Designing a minibinder against a MerR-type helix-turn-helix protein

A methionine sits at the heart of this site on an HTH merR-type domain-containing protein from Pseudomonadota, touched by all three helices of a 67-residue minibinder. All structures and binding effects here are model predictions, not experimental findings.

Target sequence: MMYIGELAKLTGASRKAIHHYEALGLIPQPPRKGRYRIYRATDVDLVAMIKCAQSLGFSLKEIAGVTSAAAQTGTLPAEMVLELIERKRQTLRQTIDRALAHDRQLVALQADLRRNAGLCSSAA

Starting binder: EEPEKLYEFEEESFEEFMKEKKKEYRKKNGPSASSYSFEFFRSLSPEDQAELFILFLQLAVALAILQ

Predicted complex (target, then binder):
């Protein structure tokens, strides 16, 4: 068992972030010893998983939205998780496409500058 | 089903999975290797990554039902 300072240290999450996860229902409300919240080793793993999901590009709103919706029906259907992932993949594909287009624009700019600026030893 | 029983089941499932995968990770990377990083998650097979993500979401759903 540990206090919030150690939980924050182990996970790299701020104290404010941990309290926010509690408020969103993504980790359980901890029991208290006196005025201090007491966290378990499982809570470390849950915070790490939240940070991992965010590293994959999922927002807390997206995660909490899916879990809240599933709670209303009492189940988490595979279709709901697949849709969450597919929507994220489509957003990422759009970002990739924009980055590739930007790269092509820069390639063209480089070629133009090399032709006109003597950076390619133009033999004039 | 009773929300508290569902929560206990999902928590045990998540804990057992994590315990086993942390043991495997530390065997491969040393006893002091941090299992609280994105590197731990990335070290899992695609199947294990999917299972862990589902277990996490199922536990979060069980918490939402309790509330």
């Amino acid at each position: 068992m540990m206090y919030i300072g150690e939980l924050a240290k182990l996970t790299g999450a701020s104290r404010k972030a941990i309290h926010h996860y509690e408020a969103l229902g993504l980790i359980p409300q901890p029991p208290r010893k006196g005025r201090y919240r007491i966290y378990r080793a499982t809570d470390v793993d849950l915070v790490a998983m939240i940070k991992c999901a965010q590293s994959l590009g999922f927002s807390l709103k997206e995660i909490a939205g899916v879990t809240s919706a599933a709670a209303q029906t009492g189940t988490l259907p595979a279709e709901m998780v697949l849709e969450l992932i597919e929507r994220k993949r489509q957003t990422l594909r759009q970002t990739i496409d924009r980055a590739l287009a930007h790269d092509r624009q820069l390639v063209a700019l480089q070629a133009d500058l090399r032709r006109n600026a003597g950076l390619c030893s133009s033999a004039a | 089903e009773e929300p508290e029983k569902l929560y206990e089941f999902e928590e045990e499932s998540f804990e057992e999975f994590m315990k086993e995968k942390k043991k495997e990770y530390r065997k491969k990377n040393g006893p002091s290797a941090s299992s609280y990083s994105f590197e731990f998650f990335r070290s899992l097979s695609p199947e294990d990554q999917a299972e862990l993500f589902i277990l996490f979401l199922q536990l979060a759903v069980a918490l939402a039902i309790l509330q």

That methionine is the target's Met49. The binder's first helix runs past target Arg40, Thr42 and Asp45, its second covers target Cys52 and Leu56, and its third lies along a broad, mostly hydrophobic surface. Every mutation is made in the binder, on the best design so far, called the template.

1. L63I changes a third-helix leucine that rests on target Leu26, Ile27 and Pro28. The predicted call is enhanced binding. Isoleucine keeps target Ile27 and Pro28 and trades Leu26 for Gly25, so branching nearer the backbone may fit this loop better. This variant becomes the template.

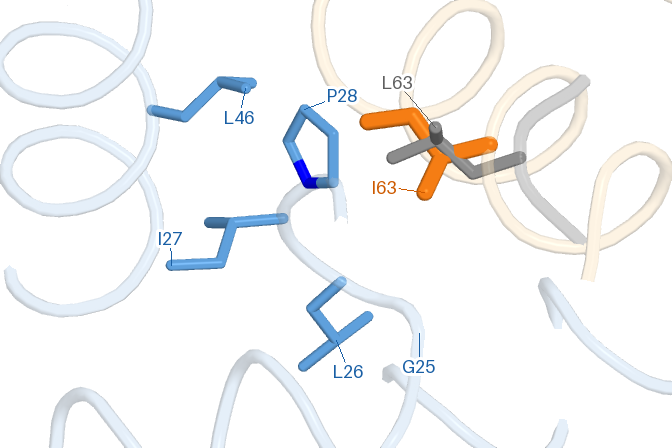
L63I, with the old side chain gray, the new one orange, and target Gly25, Leu26, Ile27, Pro28 and Leu46 blue. Each close-up shows one of several predicted models, with close polar atoms joined by dashes; only those that persist from model to model count as bonds in the text.

2. F41L replaces a second-helix ring touching target Met49, Cys52 and Leu56, and A60H a third-helix alanine against target Thr67. Once both are introduced, the predicted interaction weakens greatly. Leu41 loses target Leu56, while His60 keeps Thr67 and hydrogen-bonds to the target's Leu26 backbone. Losing the phenyl ring or burying a polar histidine could be responsible.

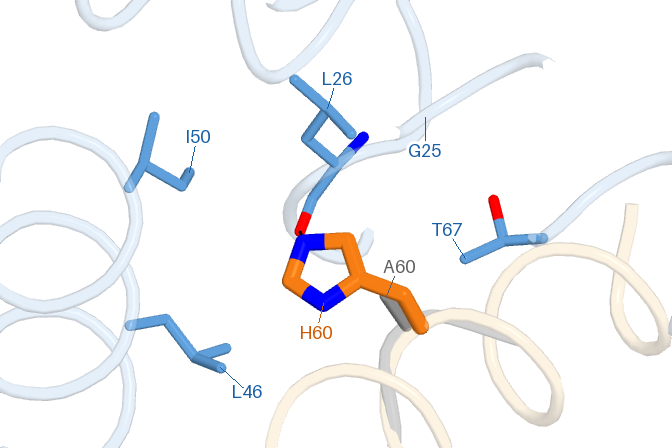
A60H beside target Gly25, Leu26, Leu46, Ile50 and Thr67.

3. F14W enlarges a first-helix ring lying on target Thr42, Asp45, Leu46 and Met49. If we introduce it, we expect much looser binding. Tryptophan keeps all but Thr42, and binder Glu15 loses its hydrogen bond to that threonine. The extra bulk probably disturbs how this helix sits.

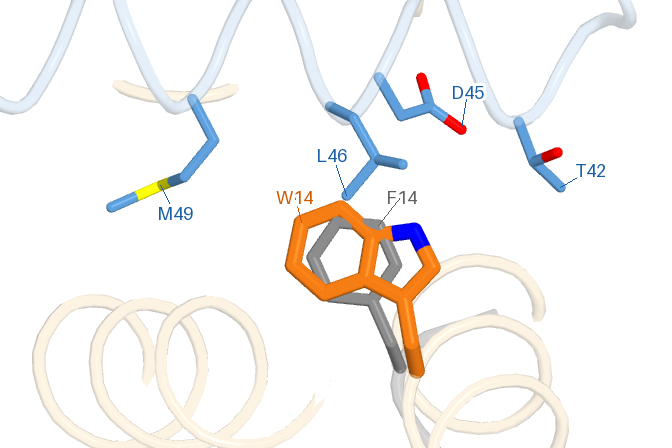
F14W against target Thr42, Asp45, Leu46 and Met49.

4. L57A shortens a third-helix leucine touching target Val81. The prediction is sharply reduced binding. Alanine meets target Thr67 and Ala70 instead, and the binder's second helix loses some of its packing. The leucine may act as a spacer that seats the whole binder.

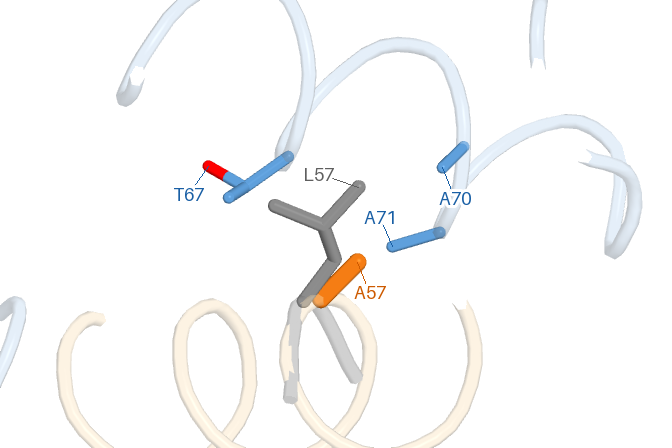
L57A near target Thr67, Ala70 and Ala71, with the old binder laid onto the new pose.

5. M18E alters a first-helix methionine against target Asp45, and Q67N the terminal glutamine, which only grazes the region around target Pro28. Once they are in place, the modelled interaction weakens greatly. Asn67 stays just as peripheral, but Glu18 puts a negative charge beside target Asp45. Repulsion is the likeliest cause, though neither mutation is tested alone.

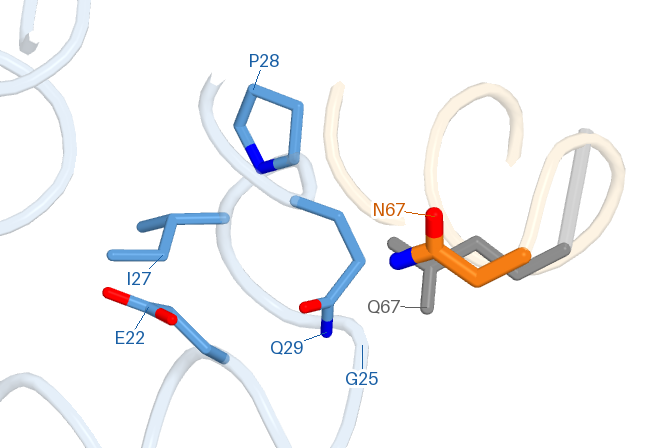
Q67N near target Glu22, Gly25, Ile27, Pro28 and Gln29.

6. E15Y replaces a first-helix glutamate hydrogen-bonded to target Thr42, and F41M the ring on target Met49, Cys52 and Leu56. If we introduce both, we see far looser predicted binding. Tyr15 touches target Thr42 without the hydrogen bond, and Met41 exchanges target Leu56 for Ala48. Either loss could matter.

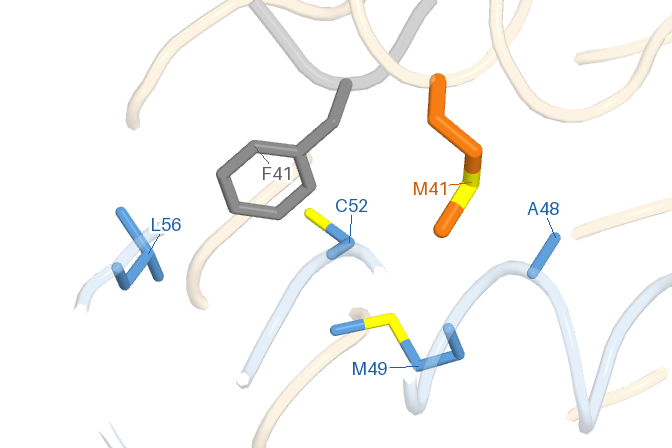
F41M beside target Ala48, Met49, Cys52 and Leu56.

7. L57Y puts tyrosine in place of the leucine on target Val81. The predicted call is greatly reduced binding. The binder cannot be placed reliably, so its new contacts are unknown. Taken with L57A, this suggests a space suited to a medium-sized hydrophobic side chain.

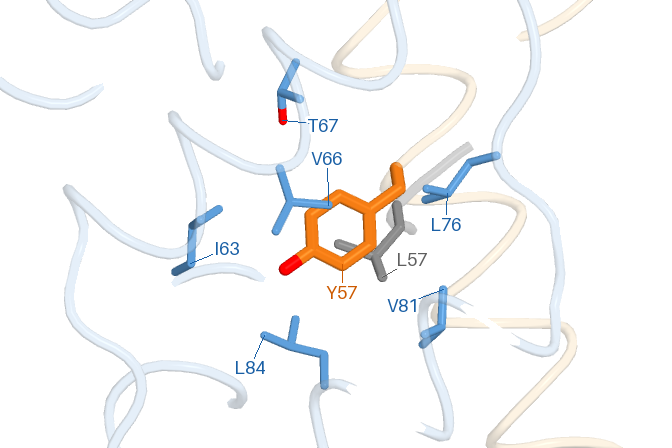
L57Y among target Ile63, Val66, Thr67, Leu76, Val81 and Leu84.

8. Y7F removes the hydroxyl from a first-helix tyrosine that skims target Pro28 and Arg40. Once it is introduced, the predicted interaction persists essentially unaltered. Phe7 settles against target Pro28, a contact apparently too peripheral to matter much. The template keeps tyrosine.

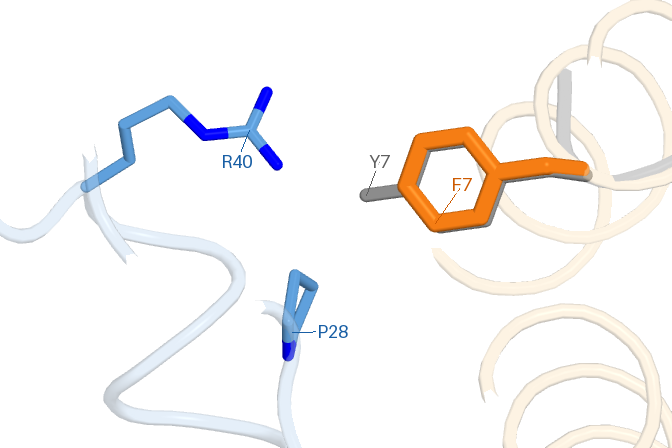
Y7F beside target Pro28 and Arg40.

9. F38P replaces a second-helix ring on target Cys52, Ser55 and Leu56, while A60L enlarges the alanine on target Thr67. If we introduce the pair, we expect roughly steady binding. Pro38 makes no lasting contact, whereas Leu60 adds target Leu26. A loss and a gain may be cancelling, and neither mutation is carried forward here.

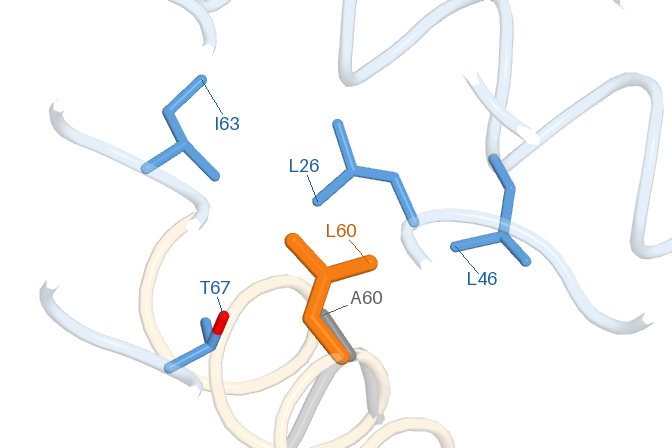
A60L among target Leu26, Leu46, Ile63 and Thr67.

10. Q58L and L59F change third-helix neighbours, a glutamine that brushes target Leu76 and a leucine resting on target Leu46. The prediction is little change in binding. Leu58 now lies against target Leu76, and Phe59 spans target Thr42 and Leu46, but binder Phe41 slips off target Leu56. Added contact evidently need not bring a net gain, and the template stays.

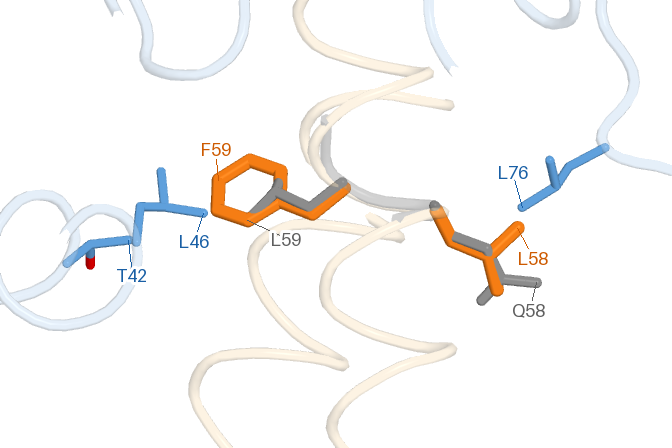
Q58L and L59F with target Thr42, Leu46 and Leu76.

11. M18L swaps the methionine on target Asp45, and A60L the alanine on target Thr67. Once both are introduced, the predicted interaction strengthens. Leu18 keeps target Asp45 without adding charge, Leu60 bridges target Leu26 and Thr67, and binder Glu11 gains a hydrogen bond to target Thr42, although binder Phe14 and Phe56 give up some packing. Filling the space beside target Leu26 plausibly helps, but the credit belongs to the pair. This variant becomes the template.

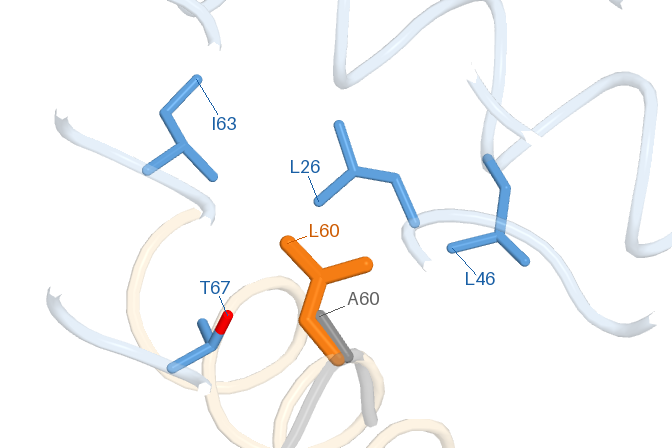
A60L with target Leu26, Leu46, Ile63 and Thr67.

12. F14Y adds a hydroxyl to the ring now on target Asp45 and Met49, and L52F enlarges a third-helix leucine on that same methionine. If we introduce them, we expect much looser binding. Both new rings touch target Met49, but Tyr14 leaves target Asp45, and binder Glu11 loses its salt bridge to target Arg40 and its hydrogen bond to Thr42. As with F14W, a larger residue may unsettle the first helix, though L52F could contribute.

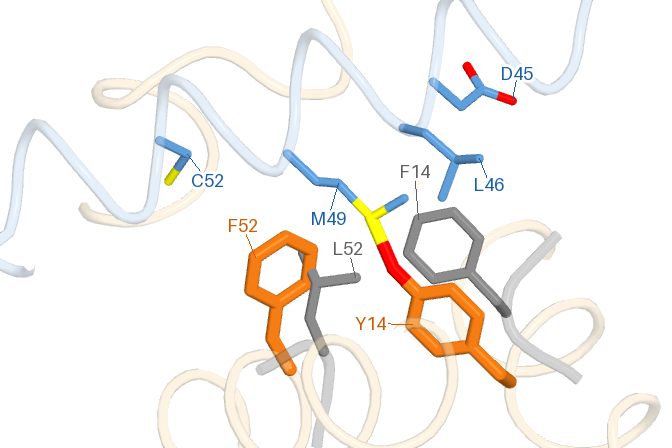
F14Y and L52F around target Asp45, Leu46, Met49 and Cys52.

13. I63E puts a charge where the binder's isoleucine now touches target Ile27, Pro28 and Leu46. The predicted call is sharply reduced binding. No dependable bound arrangement emerges, so there are no contacts to read. A carboxylate probably gains too little from these nonpolar neighbours to repay the cost of shedding water.

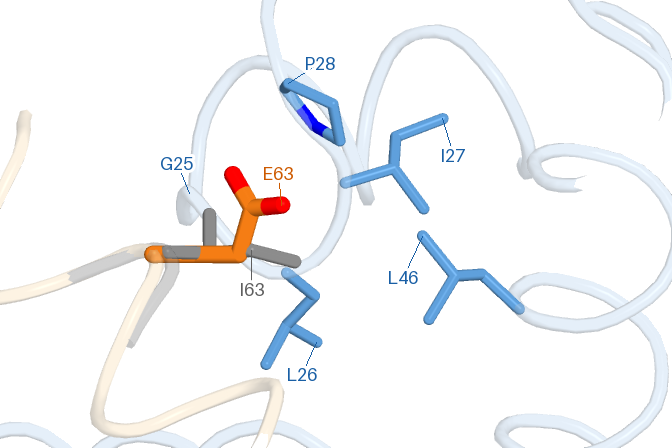
I63E near target Gly25, Leu26, Ile27, Pro28 and Leu46.

14. F41Y modifies the ring on target Cys52 and Leu56, and L60I the leucine on target Leu26 and Thr67. Once they are introduced, the modelled interaction remains about the same. Both keep their partners, and Tyr41 adds target Met49, while binder Ile63 leaves target Leu46. These conservative swaps seem to preserve enough of the packing, but the template is unchanged.

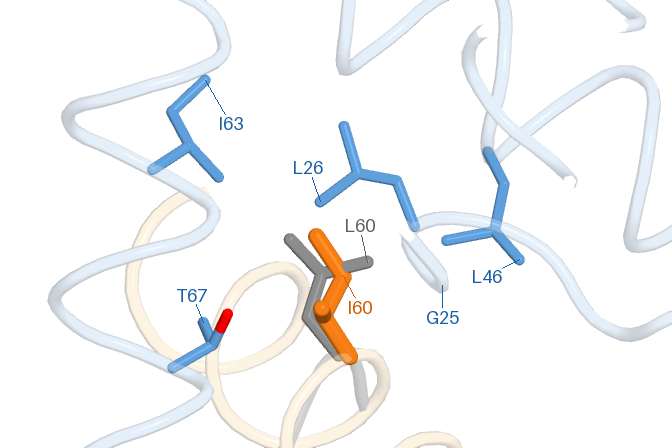
L60I among target Gly25, Leu26, Leu46, Ile63 and Thr67.

15. L57Y replaces the leucine now on target Leu76 and Val81, and I65M a third-helix isoleucine on target Ala71. If we introduce both, we see far looser predicted binding. Met65 keeps target Ala71. Tyr57 holds its partners and hydrogen-bonds to the backbone of target Val66 and Thr67, but binder Phe53 shifts off target Val81. Given variant 7, crowding by tyrosine is the likelier cause, despite the new hydrogen bonds.

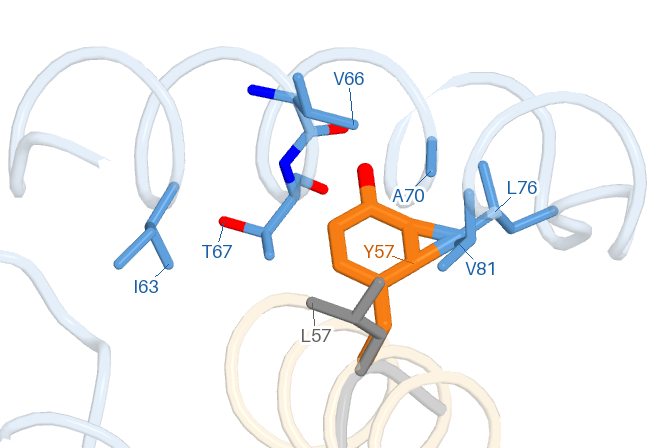
L57Y among target Val66, Thr67, Ala70, Leu76 and Val81.

16. F38P replaces the ring on target Cys52, Ser55 and Leu56, and I63R the isoleucine on target Ile27, Pro28 and Leu46. The prediction is greatly reduced binding. Pro38 again has no stable partner, and Arg63 retains only target Pro28. Alongside I63E, this suggests that neither charge suits binder position 63, although the proline may share the blame.

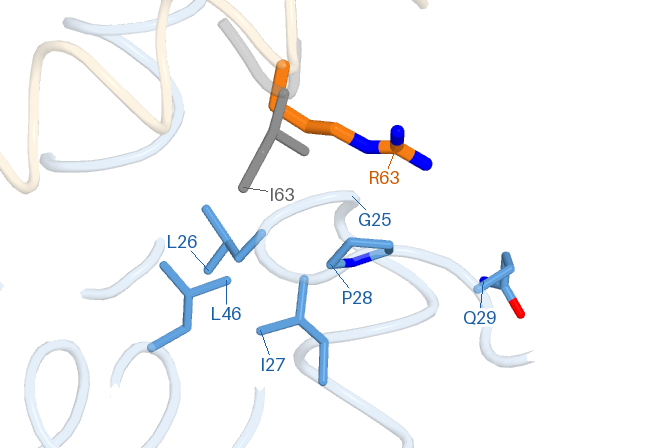
I63R beside target Leu26, Ile27, Pro28, Gln29 and Leu46.

The best design is variant 11, which carries L63I, M18L and A60L. It is predicted to bind far better than the starting binder, and its interface is modelled with confidence.

Final binder: EEPEKLYEFEEESFEEFLKEKKKEYRKKNGPSASSYSFEFFRSLSPEDQAELFILFLQLLVAIAILQ

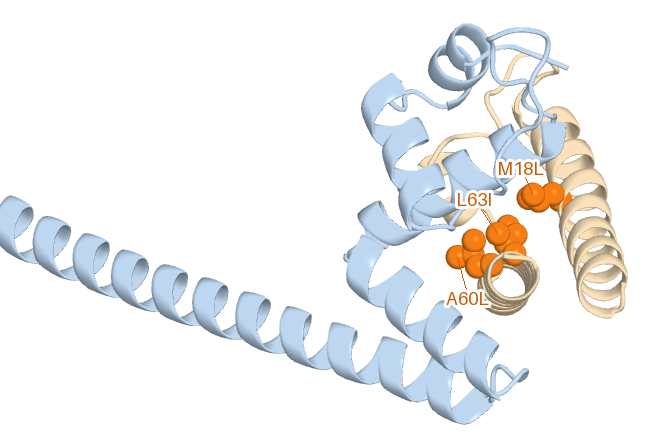
The final complex, with the target pale blue, the binder pale orange, and the side chains changed by M18L, A60L and L63I as orange spheres.

The predictions favor a binder whose third helix presents closely fitted hydrophobic side chains: leucine at 57 against target Leu76 and Val81, leucine or perhaps isoleucine at 60 between target Leu26 and Thr67, and isoleucine at 63 against target Ile27 and Pro28. Binder Phe53, Phe56 and Val61 also pack broadly, though no variant tests them. On the second helix, Phe38 covers target Cys52 and Leu56, and an aromatic residue at 41 looks preferable, but both positions are changed only in paired mutations.

On the first helix, the predictions favor phenylalanine at 14 against target Met49 and an uncharged residue such as leucine at 18. Around them, binder Glu11 and Glu15 supply polar links to the target's Arg40 and Thr42 region, and binder Lys22 pairs with target Asp45. The changes to avoid are a much smaller or bulkier residue at 57, a larger ring at 14, charge at 63 and, probably, an acid at 18.